User: The target is a PadR family transcriptional regulator from Actinomycetes.

Target sequence: MLKMAILGFLRDFPLHGYDLKNRVASLAGHVRPVADGTLYPTIKKLEDAQCLTRRTAPGSVAAPRHMLEITQTGTDQLRRWLRDPEPGFLTDDNKWYVLLAFLHHLENPREQALVLARRREFLDTPAQLFFDEHGAPIPPERLDSPFRKGLMQIHRSTNLTEIDWLDRQIAELNRRAGFTATAKDRA

Starting binder: GETVRERFVRYLAEARALKHPSAQLISNAQDAIRWYDAGELIPDWQVDILEGLREDIERLRAQ

Predicted starting complex, target first:
Amino acid sequence: MLKMAILGFLRDFPLHGYDLKNRVASLAGHVRPVADGTLYPTIKKLEDAQCLTRRTAPGSVAAPRHMLEITQTGTDQLRRWLRDPEPGFLTDDNKWYVLLAFLHHLENPREQALVLARRREFLDTPAQLFFDEHGAPIPPERLDSPFRKGLMQIHRSTNLTEIDWLDRQIAELNRRAGFTATAKDRA
Amino acid sequence: GETVRERFVRYLAEARALKHPSAQLISNAQDAIRWYDAGELIPDWQVDILEGLREDIERLRAQ
Repeated sequence: MLKMAILGFLRDFPLHGYDLKNRVASLAGHVRPVADGTLYPTIKKLEDAQCLTRRTAPGSVAAPRHMLEITQTGTDQLRRWLRDPEPGFLTDDNKWYVLLAFLHHLENPREQALVLARRREFLDTPAQLFFDEHGAPIPPERLDSPFRKGLMQIHRSTNLTEIDWLDRQIAELNRRAGFTATAKDRA
Repeated sequence: GETVRERFVRYLAEARALKHPSAQLISNAQDAIRWYDAGELIPDWQVDILEGLREDIERLRAQ
């Protein structure tokens, strides 16, 4: 998750580490801190793996600042993660939102549509959140807690909204992929 | 003069004193102190964070 966000933002343009931290934090929602002791060690891991470089630039006032830049190795790694994400990126909403935020870096509409279709398929599976003393799922209409009923209603509405958006995006991406294939055939 | 840690502490105080405090800026200053105390900030990252905090405070004061 953090490695993808770091490379994803640096794919947009080079950033100072402080600015990168702010962008990673904003992606996770307002005022959600980056996990302590993980950002700069993760940047170093990516640097050691040759996925980004650090360039010293003159500071405006006191001292030089470091500019972080993604490399071709980092770009290729980011594309591999986006094209074939680990299953947790499709099923954990926090990981999914990070992947979705950078899916434009995959660039190929057919590949983007395939990734969206995998998330779409996951959302089709009915959620089973509450179980009786025998381990059997409790249907939403049989929940006796108004708070549990509300949770199920909110969950369903959120999933339906995302499914509607996914269906539109997949159709648009498949249309773009068909247009690209047609244009190539005319060359 | 003022140490790096003292500058982080001063910037935290300045961030809290803004007319419209930024929770992100306050969190950034708090994180800097915590990482510094844990020995996790190499000098180059200390400079980057100090400059970033200063720039954010100045930008928010201008609003």

Model: All structures and binding changes discussed here are computed predictions, not laboratory measurements.

User: The first mutant changes the binder's Gly52 to Ile and Glu55 to Asp. Is it a stronger binder, a weaker one, or no different?

Model: A weaker binder, by prediction. Both positions are in helix 3, where Gly52 grazes the target's Tyr18 and Arg65, and Glu55 forms a salt bridge with that arginine. The mutant has no reliable pose. Isoleucine may crowd the interface, or the shorter aspartate may fall short of the arginine, but the effects cannot be separated.

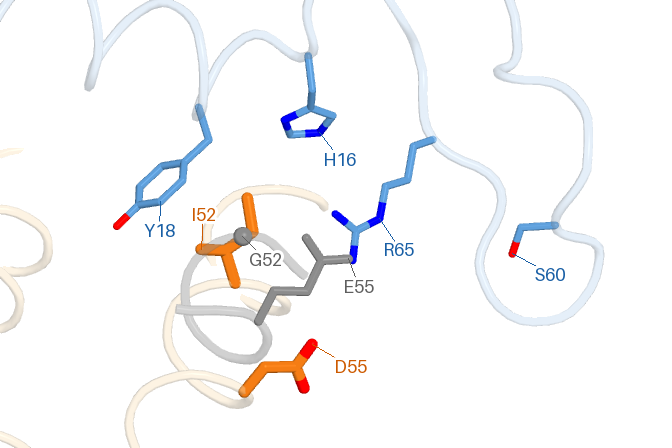
Gly52 to Ile and Glu55 to Asp near the target's His16, Tyr18, Ser60 and Arg65, with old side chains gray, new ones orange and target residues blue. These views use one predicted model apiece and draw its polar contacts as dashes; the text goes by what most predictions agree on, which may be fewer bonds.

User: How does Asp56 to Leu stack up against the parent sequence?

Model: It is predicted to fall behind. Asp56, in helix 3, lies against the target's Tyr18 and hydrogen-bonds to it. Leucine's side chain cannot make that bond, which may be why no dependable pose emerges.

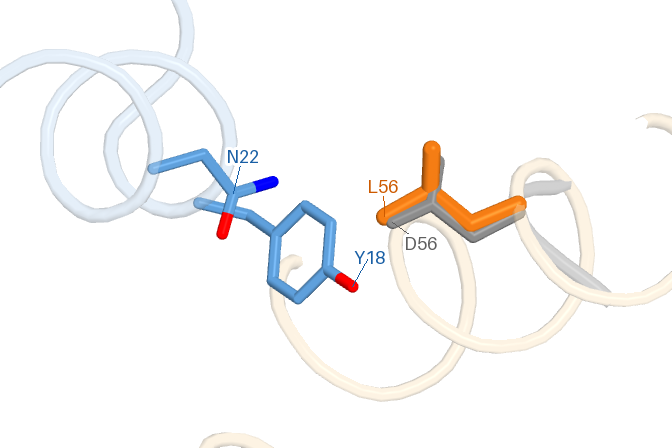
Asp56 to Leu, overlaid on the parent's pose, with the target's Tyr18 and Asn22.

User: How would you rate changing the binder's Arg54 to Leu?

Model: Most likely neutral for predicted binding. Neither residue keeps a lasting contact with the target from this helix 3 position. The binder's Trp35 picks up packing against the target's Gly37, to no evident benefit, and the parent sequence stays.

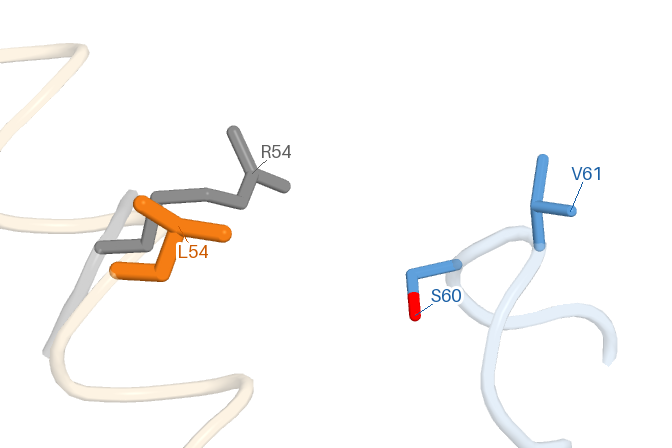
The binder's Arg54 to Leu, with the target's Ser60 and Val61.

User: Would you expect Asp44 to Ser to bind less well than the parent sequence?

Model: No, comparable binding is expected. Asp44, early in helix 3, rests on the target's His66 and hydrogen-bonds to it. Serine keeps the packing and bonds to the target's Arg54 instead. One polar contact seems to stand in for another, and the change is not kept.

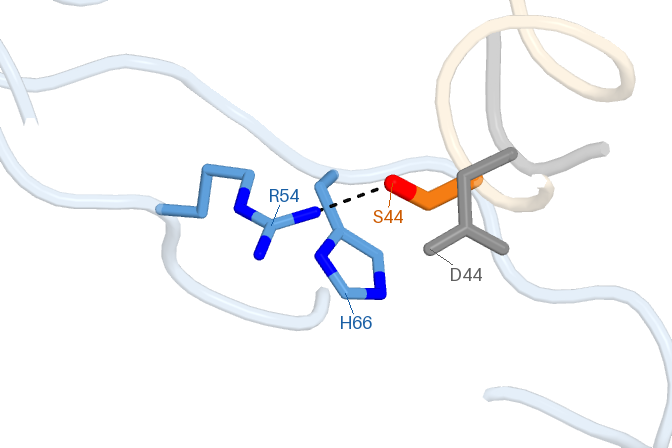
Asp44 to Ser, with the target's Arg54 and His66.

User: Where does Trp45 to Asp belong: stronger, weaker or unchanged?

Model: Much stronger, according to the prediction. From helix 3, tryptophan packs against the target's Tyr40, Ile43, Arg54 and Leu68. Aspartate retains the Tyr40 packing and forms a salt bridge with that arginine. Elsewhere, the binder's Asn28 and Trp35 gain packing on the target's Lys21 and Leu39, respectively.

A complementary charge apparently suits this spot better than a large ring, and losing the bulk may let the binder settle closer. This mutant becomes the parent sequence.

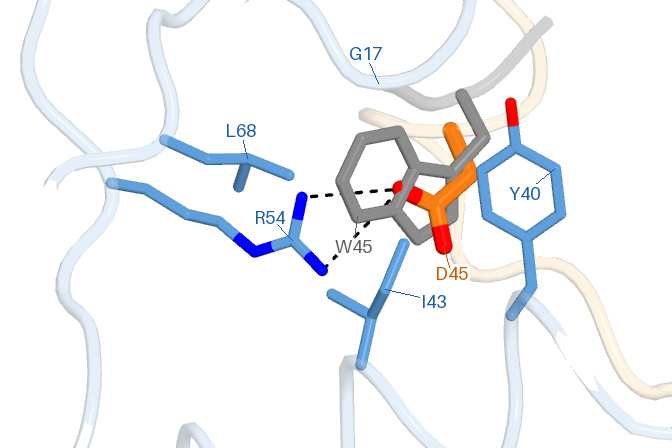
Trp45 to Asp, with the target's Gly17, Tyr40, Ile43, Arg54 and Leu68.

User: How does Ile42 to Gln compare with that parent?

Model: Roughly level in predicted binding. This residue, in the loop before helix 3, moves from touching the target's Arg54 to touching its Lys44. The binder's Asp44 loses its hydrogen bond to the target's His66, and Asp48 stops packing on the target's Tyr18. Those contacts seem dispensable here, but with no gain, Ile42 stays.

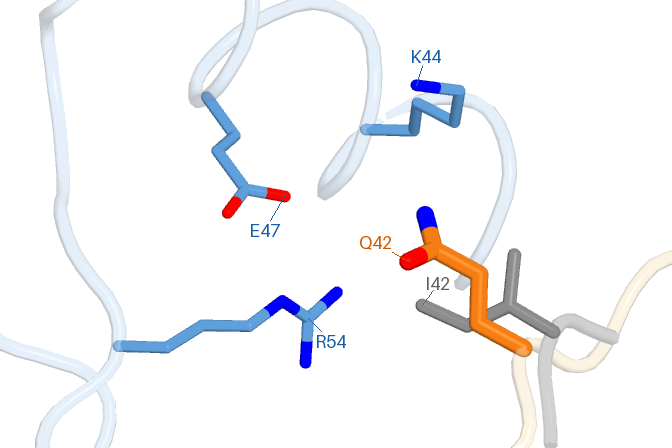
Ile42 to Gln, with the target's Lys44, Glu47 and Arg54.

User: What is your rating of Leu53 to Ala?

Model: Very harmful, the prediction suggests. Leu53, in helix 3, packs against the target's Tyr18, which alanine hardly reaches. The binder's Ile49 gains contact with that tyrosine, but evidently cannot compensate. The ring probably needs a sizeable hydrophobic neighbor at position 53.

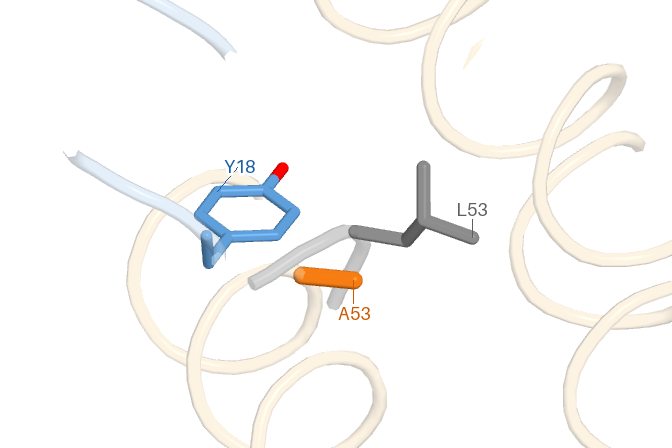
Leu53 to Ala, with the target's Tyr18.

User: Should we anticipate weaker binding from Glu51 to Pro?

Model: Yes, far weaker binding is predicted. Glu51 leans on the target's Arg65, while the proline mutant cannot be placed with confidence. Proline lacks the backbone hydrogen that a helix needs, so it plausibly distorts the middle of helix 3, which carries much of the interface.

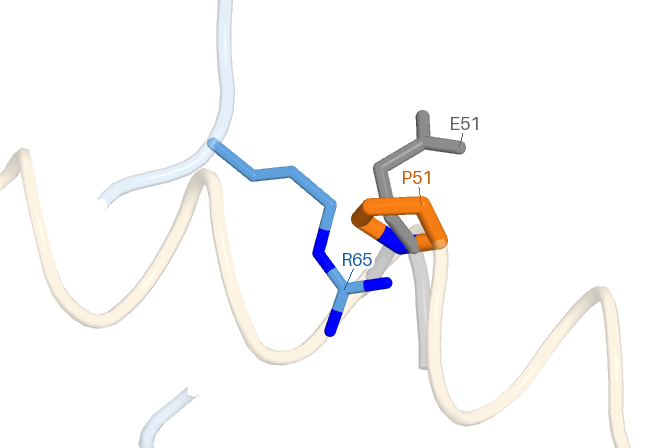
Glu51 to Pro, with the target's Arg65.

User: Does Asn28 to Val make a stronger binder, a weaker one, or neither?

Model: A much weaker one, as modelled. Asn28, in helix 2, hydrogen-bonds to the target's Tyr18, Lys21 and Asn22, and packs against the tyrosine and lysine. Valine preserves the packing but none of the bonds, which suggests that the polar amide matters more than simply filling the space.

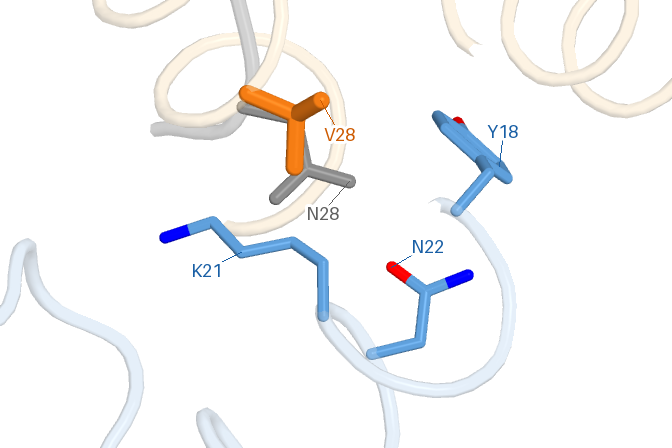
Asn28 to Val, with the target's Tyr18, Lys21 and Asn22.

User: And how does Asn28 to Glu measure up to the parent sequence?

Model: Far behind it in the prediction. Glutamate hydrogen-bonds to the target's Tyr18 and forms a salt bridge with Lys21, but loses the bond to Asn22 and the packing. The binder's Asp31 also loses its own salt bridge to that lysine, and Trp35 leaves the target's Leu39.

The new charge may just displace an existing pairing. Together with the valine result, this points to a need for a compact amide that both donates and accepts hydrogen bonds.

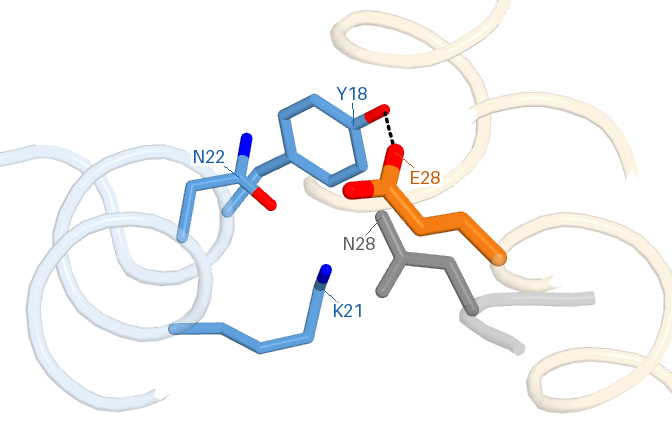
Asn28 to Glu, with the target's Tyr18, Lys21 and Asn22.

User: How do you rate Asp45 to Val?

Model: It is predicted to be very harmful. Valine still touches the target's Tyr40 but cannot form the salt bridge with its Arg54. The binder's Asn28, Trp35 and Glu40 also lose packing on the target's Lys21, Leu39 and Pro41, respectively. Being smaller than tryptophan is apparently not enough, so aspartate's charge probably matters.

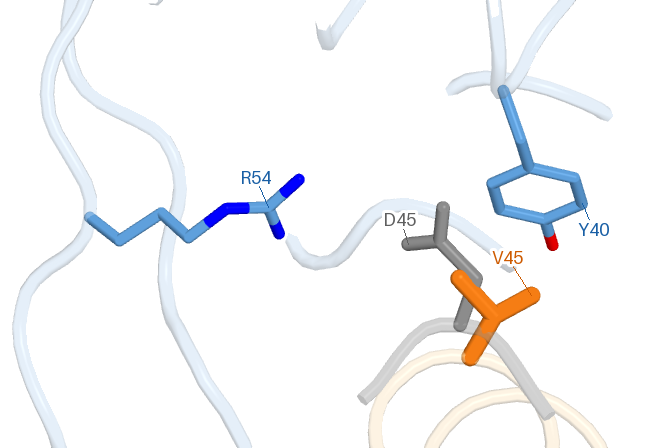
Asp45 to Val, with the target's Tyr40 and Arg54.

User: Would Gln24 to Ser be expected to bind less well than the parent?

Model: No, the prediction is for similar binding. Gln24, in helix 2, only brushes the target's Lys21, Asn22 and Ala25, so little seems lost when serine makes no consistent contact. The binder's Trp35 also slips off the target's Leu39 without apparent cost. The parent sequence stands.

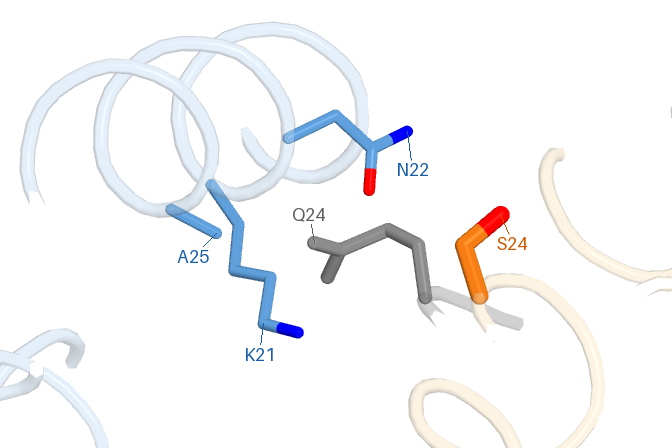
Gln24 to Ser, with the target's Lys21, Asn22 and Ala25.

User: Which bin does Trp35 to Glu go in: stronger, weaker or no change?

Model: Stronger, by prediction. Trp35, in helix 2, packs on the target's Lys21, Leu39 and Tyr40. Glutamate stays against Tyr40 and forms a salt bridge with Lys21, although the binder's Asn28 no longer packs on that lysine. As at position 45, pairing with a positive residue seems worth more than aromatic bulk. This mutant is the new parent sequence.

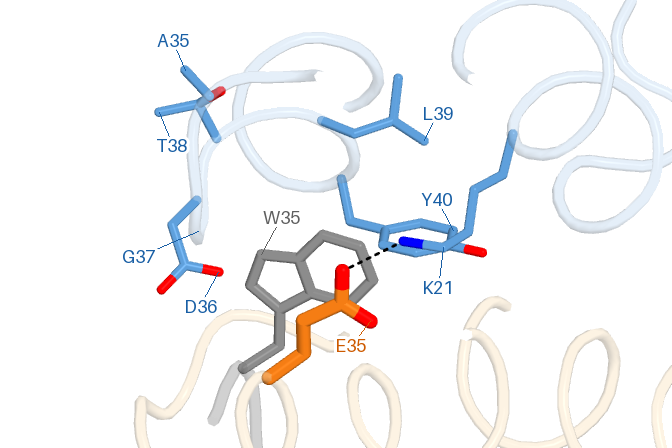
Trp35 to Glu, with the target's Lys21 and the stretch from Ala35 to Tyr40.

User: Where does Asp44 to Ala stand against the parent sequence?

Model: About level, as computed. Aspartate now packs against the target's Arg54 and His66 and hydrogen-bonds to the histidine, whereas alanine scarcely touches either. Since serine is tolerated too, these contacts probably contribute little. Asp44 remains.

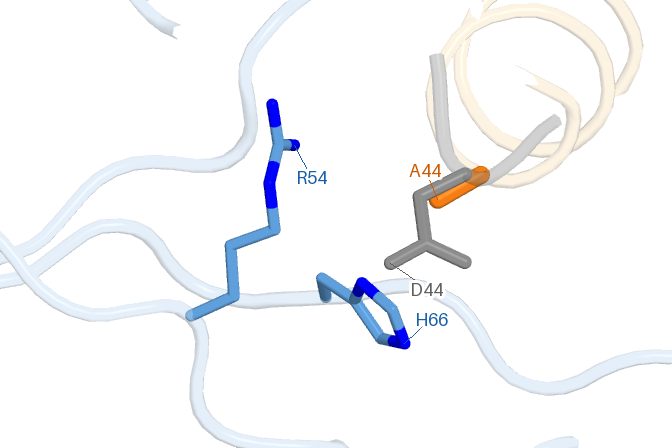
Asp44 to Ala, with the target's Arg54 and His66.

User: How would you judge Leu41 to Met?

Model: Most likely harmful to predicted binding. From the loop, Leu41 packs on the target's Tyr40, while methionine finds no stable contact. The binder's Glu35 loses both its Lys21 salt bridge and its Tyr40 packing, shifting to the target's Gly37.

The binder's Asn28 gains packing on the target's Lys21, and Asp48 a hydrogen bond to its Tyr40, but these seem insufficient. Branched leucine may hold this region in place better than flexible methionine.

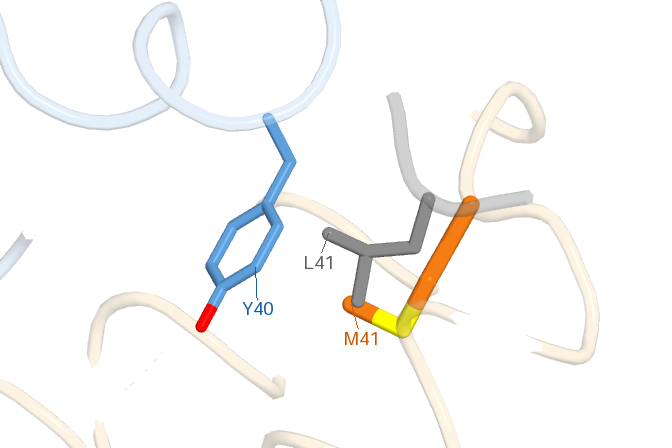
Leu41 to Met, with the target's Tyr40.

User: Would you anticipate weaker binding on changing the binder's Arg54 to Met?

Model: Yes, weaker binding is predicted. Neither side chain engages the target consistently, and leucine here is neutral in the earlier parent. The contacts do not explain this result.

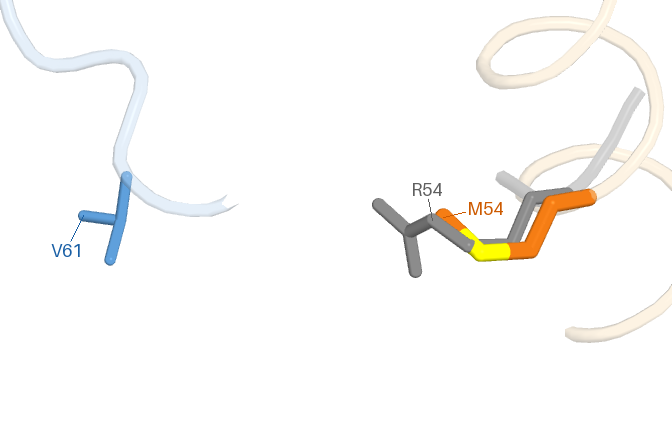
The binder's Arg54 to Met, with the target's Val61.

User: Take Gln24 to Arg together with Glu51 to Ala. Stronger, weaker or the same?

Model: Stronger, the prediction says, and both changes enter the parent sequence. Arg24 only skims the target's Asn22 and Ala25, as glutamine does, and Ala51 packs on the target's Arg65, as glutamate does. The contacts therefore offer no explanation, and neither change can be credited alone. Alanine does favor helices, which fits the idea that proline's problem at 51 lies in the backbone.

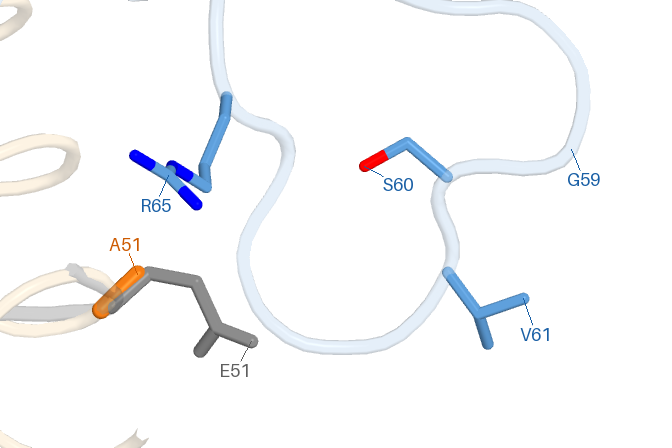
Glu51 to Ala, one of the paired changes, with the target's Gly59, Ser60, Val61 and Arg65.

User: How does Asp31 to Trp fare against this parent?

Model: It is predicted to trail far behind. Asp31, in helix 2, packs on the target's Lys21 and forms a salt bridge with it. Tryptophan packs on Lys21 and Tyr40 but has no charge to offer. The binder's Glu35 loses its hold on those same residues, and Glu40 loses a hydrogen bond to the target's Thr38.

The binder's Asn28 gains a hydrogen bond to the target's Lys21, and Asp48 gains packing on its Tyr18. Even so, the ring probably costs too much by removing one acidic partner of the lysine and crowding out the other.

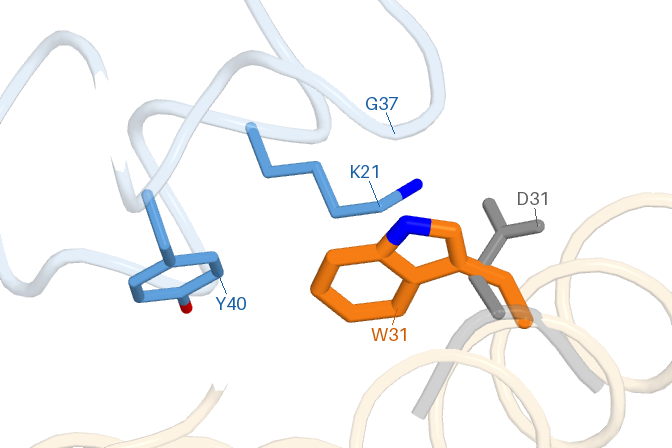
Asp31 to Trp, with the target's Lys21, Gly37 and Tyr40.

User: Which design is best overall?

Model: The one carrying Gln24 to Arg, Trp35 to Glu, Trp45 to Asp and Glu51 to Ala. It has a confidently modelled interface and is predicted to bind far better than the starting binder.

Final binder: GETVRERFVRYLAEARALKHPSARLISNAQDAIREYDAGELIPDDQVDILAGLREDIERLRAQ

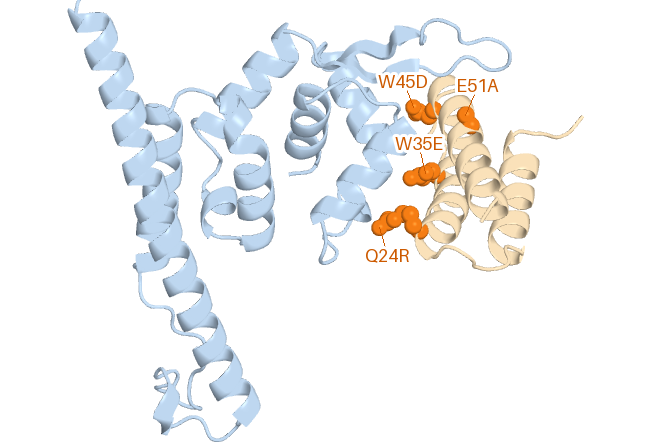
The final complex, with the target pale blue, the binder pale orange and side chains that differ from the start as orange spheres.

User: What does this target want from a binder?

Model: The predictions favor acidic side chains facing its positive residues: Asp31 and Glu35 for the target's Lys21, and Asp45 for its Arg54. The binder's Asp48 and Glu55 pair with the target's Arg65, and Asp48 also bonds to the backbone of its Gly17 and Tyr18, though neither acid is changed on its own.

Around the target's Tyr18, the predictions favor a small amide at binder position 28, which also reaches the target's Asn22, leucine for packing at 53, and aspartate for hydrogen bonding at 56. Against the target's Tyr40 they favor leucine at 41, with Ile49 packing there too. Binder positions 24, 42 and 44 appear more forgiving.

They argue against tryptophan at 31, 35 or 45, proline within helix 3, shrinking Leu53, a charge at 28 that competes with Asp31, and hydrophobic replacements for the polar contacts at 28, 45 and 56.